User: The target is a DUF6941 family protein from Candidatus Mycobacterium methanotrophicum.

Target sequence: MLADAATVADGKLFVHGGCWNTIITPQIPAVHPTLALALVFKINWHEANEDLPVALALVTEDGQPAGFRIELKLRVAPTVFTKKGTDLYQASAHTIQGLTFNAYGSYSFQVSSGDQILASVPLTVGPPGAFSA

Starting binder: SKYRLLLPNGLPIGRFDSLEEVIEIAEALAERYGSVTVVVERDPDTGNVWVNFELPNGTSYIVPYDNPEEIERTLVIRVTPDSVEIEVLN

Here is the predicted structure of the unmutated complex.
């Protein structure tokens, strides 16, 4: 989910100003000062304690690169309270500063591992009044 | 001396233009969190360079790097209170 801010503390996800999907800007190009991408990963038991490759990428509606891409490695360890053979859940929070949008339109943040798209988080960038304000 | 605004959790605000400052911030974060991994990475499709401060707790903080010509290959900077290790990926 998109949010104004997000962090993880004590394995818990903290989200401030969440559940939006629209940026309104009077002009393009626009630099968006800050946003957060708050995620929960569901990890198979057999993937525990492995470095899992994850990419976060901003793409256009047509899947073209839109100026933001990073790679990270996700590693989830079971606890003494984790039942063997059950899925593991890991929260993550990614604050991104200084995104530049060169066009109005529909975008998404794609979360992927290797060739597999795990999630797609929609984001629309439009001018004032475009969304019935 | 130069001053940088920090969030209450010690994460940096603003853009970076030097790896020396990136490492200084990473060292301060490592004192607080025990370790930090910083990934400095060029997006091959746009040439934009991003600095990702990865905390052990699952929080990451990603800021632009203003001298993208300095970064041709991904850097992984692993910082503890006692060490700084830099790995250059191919």

Reply: Every structure and outcome here is a computed prediction, with no binding measured.

User: What happens with histidine in place of the binder's Asp43, which grazes the target's Gly67, Phe68 and Arg69?

Reply: The edit is predicted to be damaging. His43 packs against those residues, but binder Trp50 and Ile62 lose contact with target Ile70, which binder Asn52 picks up. The ring may disturb more useful hydrophobic packing nearby.

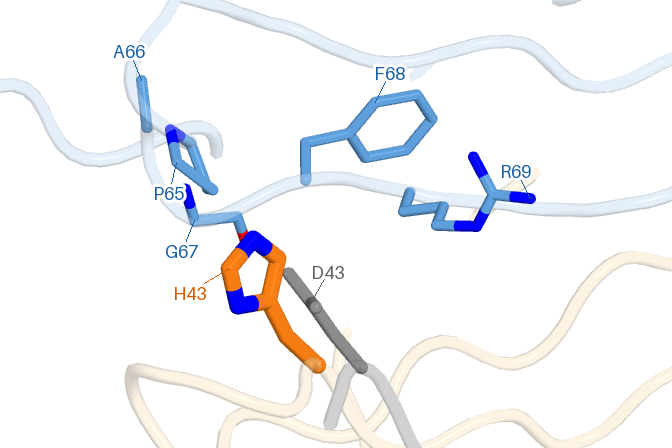
Histidine in place of Asp43 near target Gly67, Phe68 and Arg69, with the old side chain gray, the new one orange and target residues blue. Only one of the repeated predictions is pictured each time, with dashes for its possible hydrogen bonds; only those that persist from model to model count as bonds in the text.

User: Next come alanine in place of Glu41 and leucine in place of Ile62. Glu41 touches target Ile70 and hydrogen-bonds to the backbone of the like-charged Glu71. Ile62 packs against target Phe68, Ile70 and Ile96.

Reply: The pair scores below the baseline. Leu62 keeps those contacts and adds target His94, while Ala41 loses the hydrogen bond and hardly reaches Ile70. Binder Trp50 shifts from Ile70 to Ile96. Shortening residue 41 may be the cost, though neither edit is isolated.

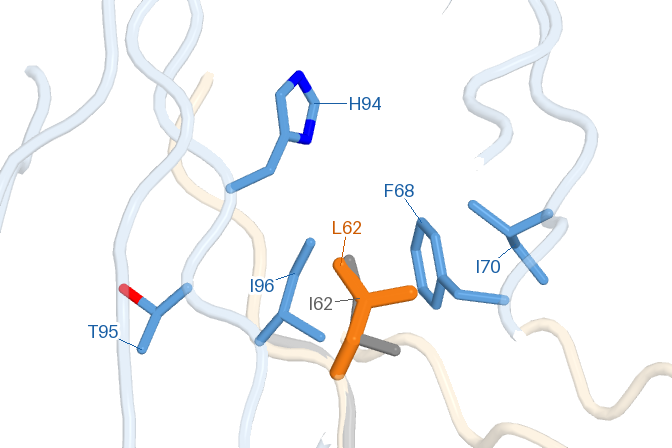
Leucine in place of Ile62, with target Phe68, Ile70, His94 and Ile96.

User: What about tyrosine in place of that same Glu41?

Reply: It is predicted to be tolerated, with no gain. Tyr41 lies along target Arg69, Ile70 and Glu71, hydrogen-bonding to both charged residues, while binder Thr46 loses target Gly67. There seems to be room for a large polar side chain here.

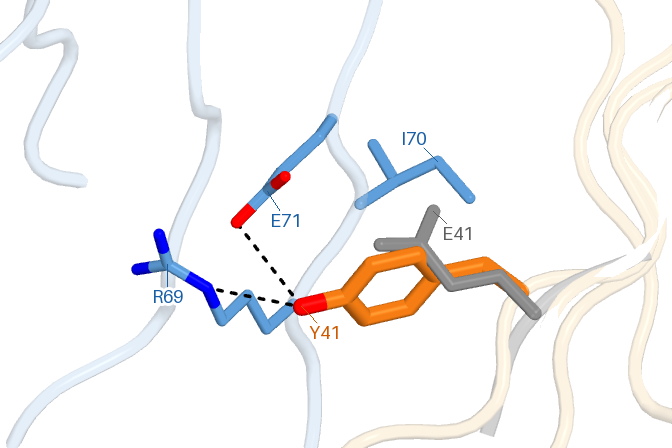
Tyrosine in place of Glu41, with target Arg69, Ile70 and Glu71.

User: And asparagine in place of Gly14, whose backbone hydrogen-bonds to target Gln97?

Reply: That scores about level with the baseline. Asn14 makes no lasting contact, and binder Val63 also lets go of Gln97, so those contacts appear dispensable.

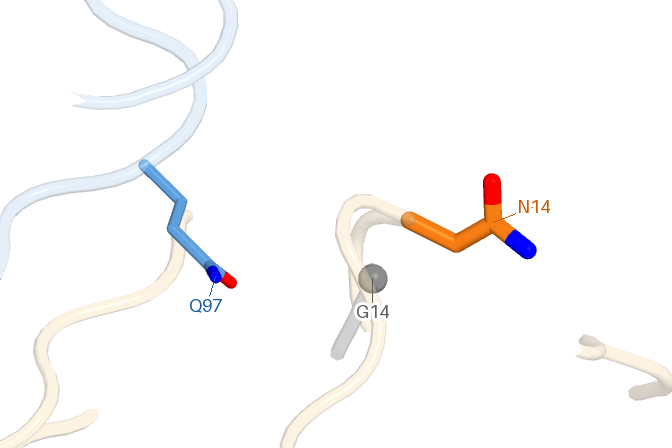
Asparagine in place of Gly14, with target Gln97.

User: Take leucine in place of Tyr61 and histidine in place of Pro64. Tyr61 rests on target Thr95 and Gln97 and hydrogen-bonds to the latter, which Pro64 only brushes.

Reply: This is predicted to be severely damaging, and the binder cannot be placed reliably. Both residues sit in the strand that pairs with the target's backbone. Losing either the aromatic ring or proline's rigidity might unsettle that pairing.

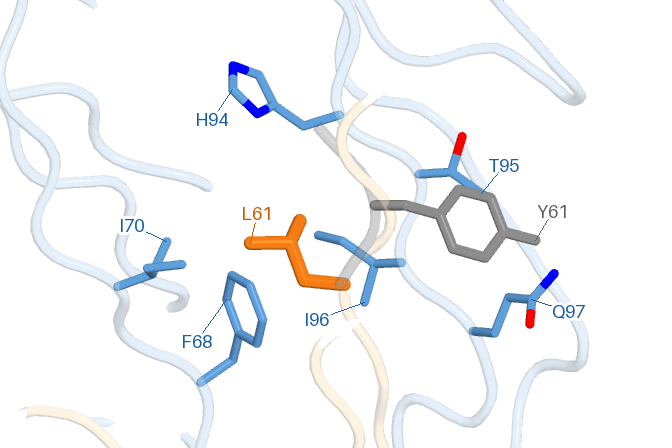
Leucine in place of Tyr61, with target Thr95 and Gln97.

User: How about tyrosine in place of Trp50 and methionine in place of Ile62? Trp50 covers target Phe68, Ile70 and Leu99 and hydrogen-bonds to Gly67's backbone. Ile62 shares Phe68 and Ile70.

Reply: Together they score far below the baseline. Tyr50 retains only Phe68, although Met62 keeps its contacts and adds target Leu56 and His94. The smaller ring probably covers this hydrophobic patch poorly, but the flexible methionine could share the blame.

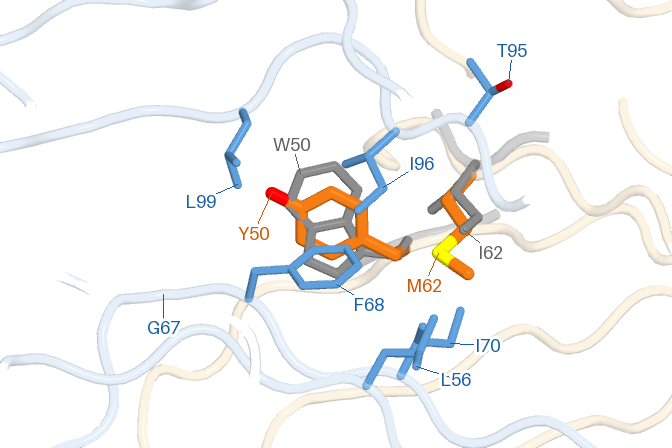
Tyrosine in place of Trp50 and methionine in place of Ile62, with target Phe68, Ile70, Ile96 and Leu99.

User: Consider tyrosine in place of Gly58, which makes a backbone hydrogen bond with target Ala93, plus arginine in place of Tyr61, over target Thr95 and Gln97.

Reply: The predicted damage is large, and no trustworthy binding arrangement emerges. A ring replacing glycine could obstruct the strand pairing, or arginine could be a poor substitute for tyrosine's flat face.

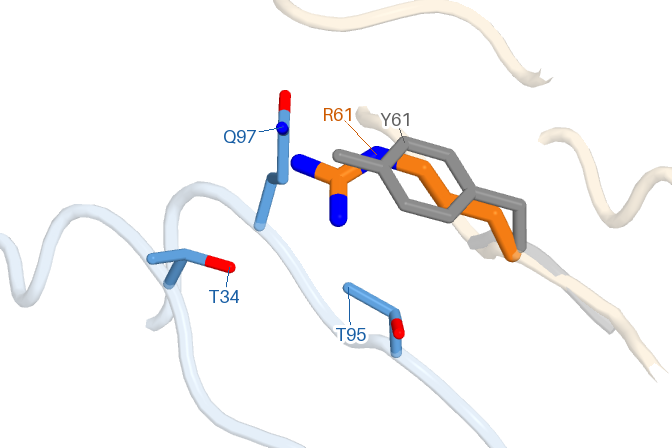
Arginine in place of Tyr61, laid onto the earlier pose, with target Thr34, Thr95 and Gln97.

User: What of glutamine in place of Glu41, beside target Ile70 and Glu71, with aspartate in place of Asn57, which hydrogen-bonds to target Val8's backbone?

Reply: The pair is predicted to be advantageous and becomes the baseline. Gln41 keeps the packing and backbone hydrogen bond without a negative charge beside Glu71. Asp57 trades its hydrogen bond for packing on Val8, and binder Pro64 gains target Gly98. Relieved repulsion may contribute, but uncharged tyrosine brought no gain, and Asp57 may matter too.

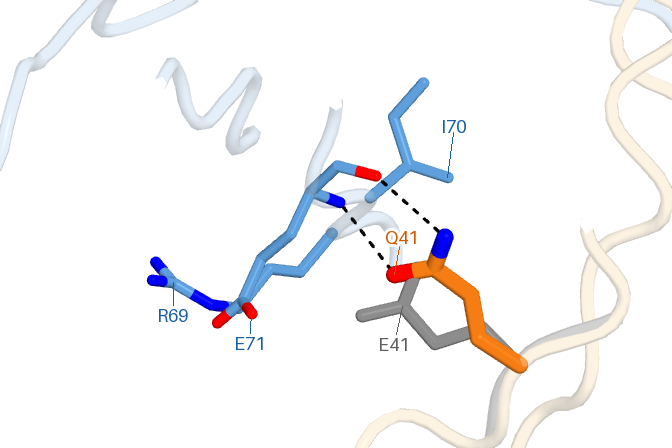
Glutamine in place of Glu41, with target Arg69, Ile70 and Glu71.

User: Next are aspartate in place of Asn9, which has no regular target contact, and leucine in place of Pro12, which skims target Gln97.

Reply: These are predicted to be tolerated, leaving the baseline as it is. Leu12 packs against Gln97 and hydrogen-bonds to it through its backbone, while Asp9 stays clear. Extra contact at this edge seems to add little.

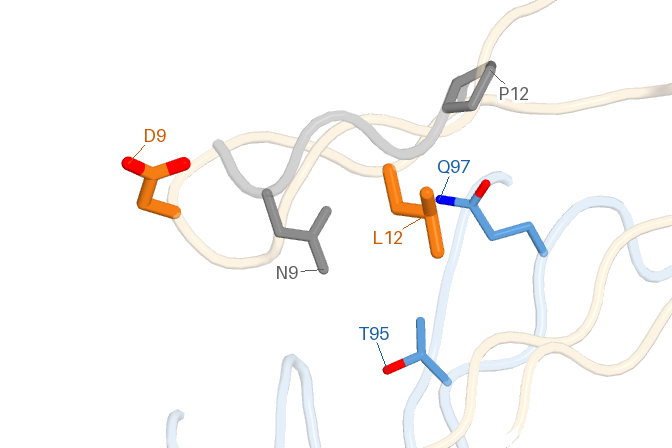
Aspartate in place of Asn9 and leucine in place of Pro12, with the old binder laid onto the new pose near target Thr95 and Gln97.

User: And tyrosine in place of Asp43, now against target Arg69, with phenylalanine in place of Thr59, which touches target Thr7 and hydrogen-bonds to Val8's backbone?

Reply: This round scores far below the baseline, with the binder's position left uncertain. As with histidine, a ring may fit poorly at 43. Phenylalanine also removes threonine's hydroxyl and could crowd the paired strands.

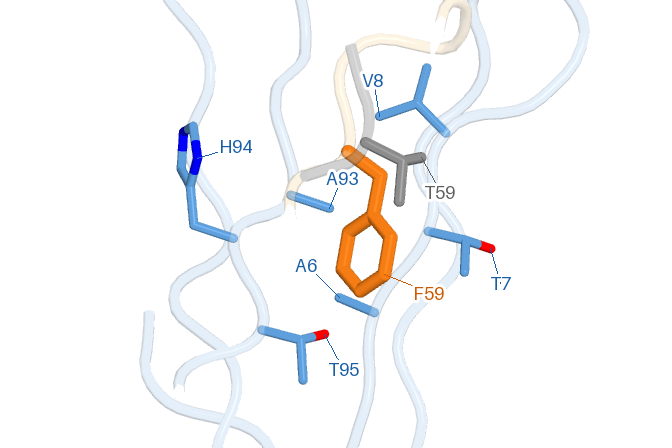
Phenylalanine in place of Thr59, laid onto the earlier pose, with target Thr7, Val8 and His94.

User: Try phenylalanine in place of Leu11, which is clear of the target, and glutamate in place of Arg15, which just reaches target Gly98.

Reply: The prediction is essentially unchanged. Phe11 brushes target Gln97 and Glu15 makes no stable contact, so both positions look peripheral.

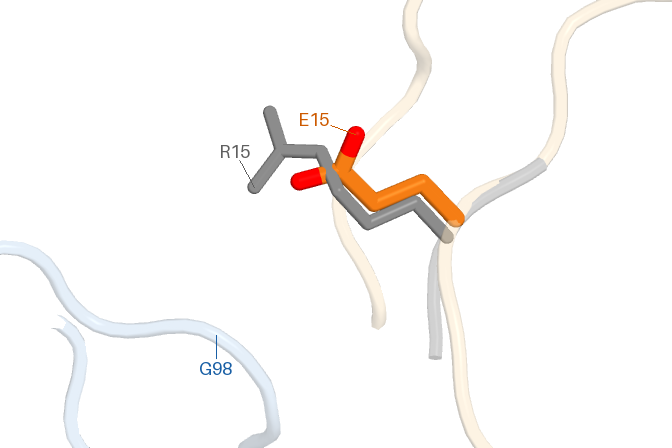
Glutamate in place of Arg15, with target Gly98.

User: What about tyrosine in place of Pro12, near target Gln97, and arginine in place of Ser60? Ser60 pairs with the backbone of target Ala93 and Thr95 and hydrogen-bonds to His94.

Reply: They are predicted to be very damaging. The binder docks differently, with Arg60 forming a backbone hydrogen bond and a salt bridge to target Glu71, and Tyr12 packing on Gln97. Arginine may be too long for serine's spot, though Tyr12 is not tested alone.

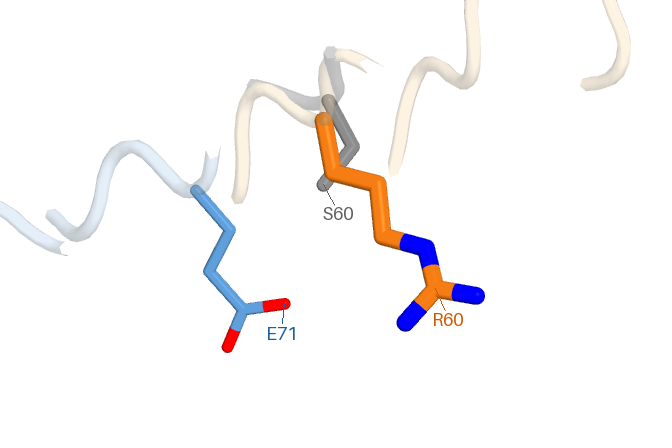
Arginine in place of Ser60 by target Glu71, with the old binder laid onto the new pose.

User: And arginine in place of Leu5, in the binder's first strand, with no lasting target contact?

Reply: It scores above the baseline and is carried forward. Arg5 also stays off the target, so contacts do not explain the gain.

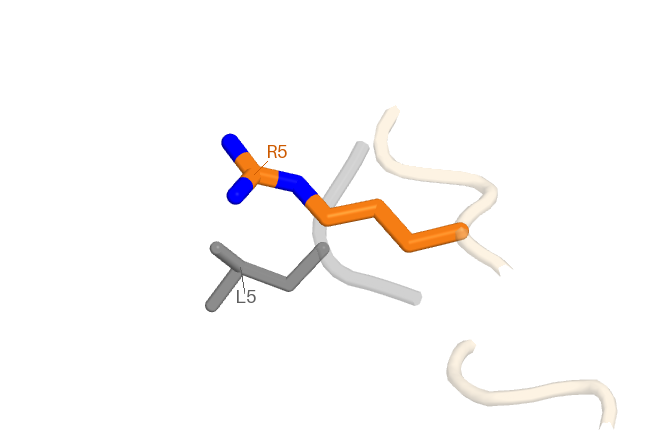
Arginine in place of Leu5, with the old binder laid onto the new pose and no target residue close enough to draw.

User: Next is leucine in place of Pro12, again skimming target Gln97, with glutamate in place of Ala28, a helix residue off the interface.

Reply: The combination is predicted to be tolerated, without benefit. Leu12 only grazes Gln97 this time and Glu28 makes no contact, leaving the interface much the same.

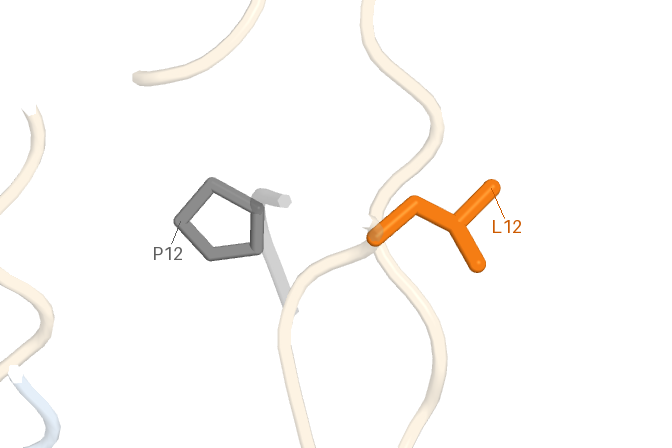
Leucine in place of Pro12, with the old binder laid onto the new pose and no target residue close enough to draw.

User: Consider lysine in place of Tyr61, which rests on target Thr95, and glycine in place of Ile62, which packs against target Phe68, Ile70 and Ile96 and pairs with the backbone of Thr95 and Gln97.

Reply: These score far below the baseline and yield no dependable pose. Glycine removes a hydrophobic anchor and tends to weaken strands, while lysine removes the ring. Either could undo the pairing.

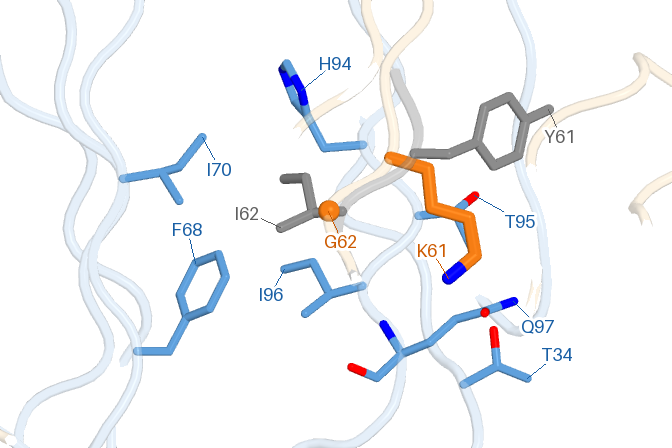
Lysine in place of Tyr61 and glycine in place of Ile62, laid onto the earlier pose, with target Phe68, Ile70, Thr95 and Ile96.

User: What about valine in place of Ile25, in the helix and away from the target?

Reply: It scores about even with the baseline. Val25 is also out of contact, and the binder apparently absorbs the small trim.

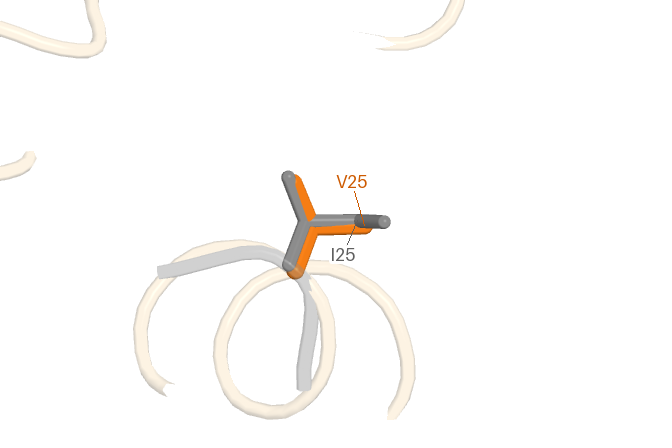
Valine in place of Ile25, with no target residue near enough to show.

User: And lysine in place of Glu27, another helix residue without a target contact?

Reply: The charge reversal is predicted to be neutral, probably because Lys27 stays off the interface too.

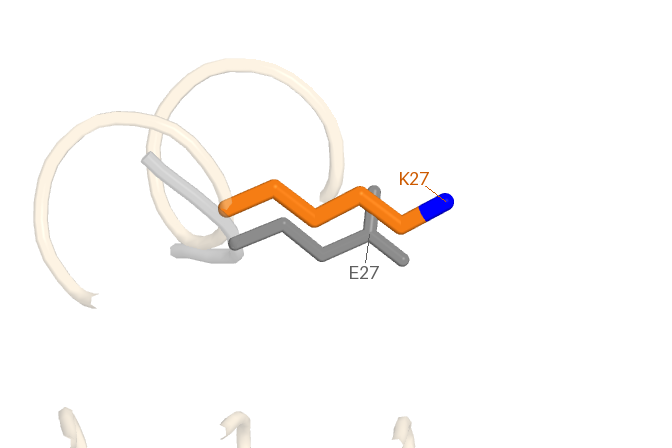
Lysine in place of Glu27, with no target residue near enough to show.

User: Which design comes out best?

Reply: The one carrying Arg5, Gln41 and Asp57 scores above the start and has a confidently predicted interface.

Final binder: SKYRRLLPNGLPIGRFDSLEEVIEIAEALAERYGSVTVVVQRDPDTGNVWVNFELPDGTSYIVPYDNPEEIERTLVIRVTPDSVEIEVLN

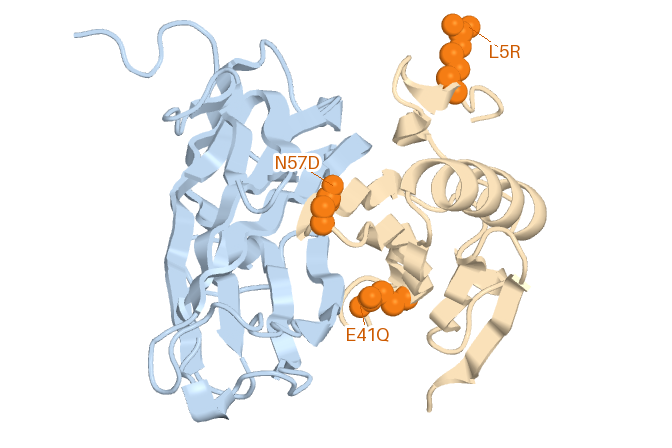
The final complex, with the target pale blue, the binder pale orange and the changed side chains as orange spheres.

User: What does this target want from a binder?

Reply: The predictions favor a binder strand, residues 58 to 62, paired with the backbone of target Ala93, Thr95 and Gln97. It works with small residues at Gly58 and Ser60, Thr59 hydrogen-bonding to target Val8, and aromatic Tyr61 over Thr95. Beside the pairing, large Trp50 and branched Ile62 cover the target's hydrophobic Phe68, Ile70, Ile96 and Leu99. Near target Glu71, neutral polar Gln41 is favored in combination with Asp57, and Arg5 helps for reasons unclear.

The predictions argue against rings at binder position 43, bulk at 58 to 60, replacing Tyr61, and shrinking Trp50 or Ile62. Most of that evidence comes from paired edits, so individual blame is uncertain. The binder's helix and its edge near target Gln97 accept several changes without predicted gain.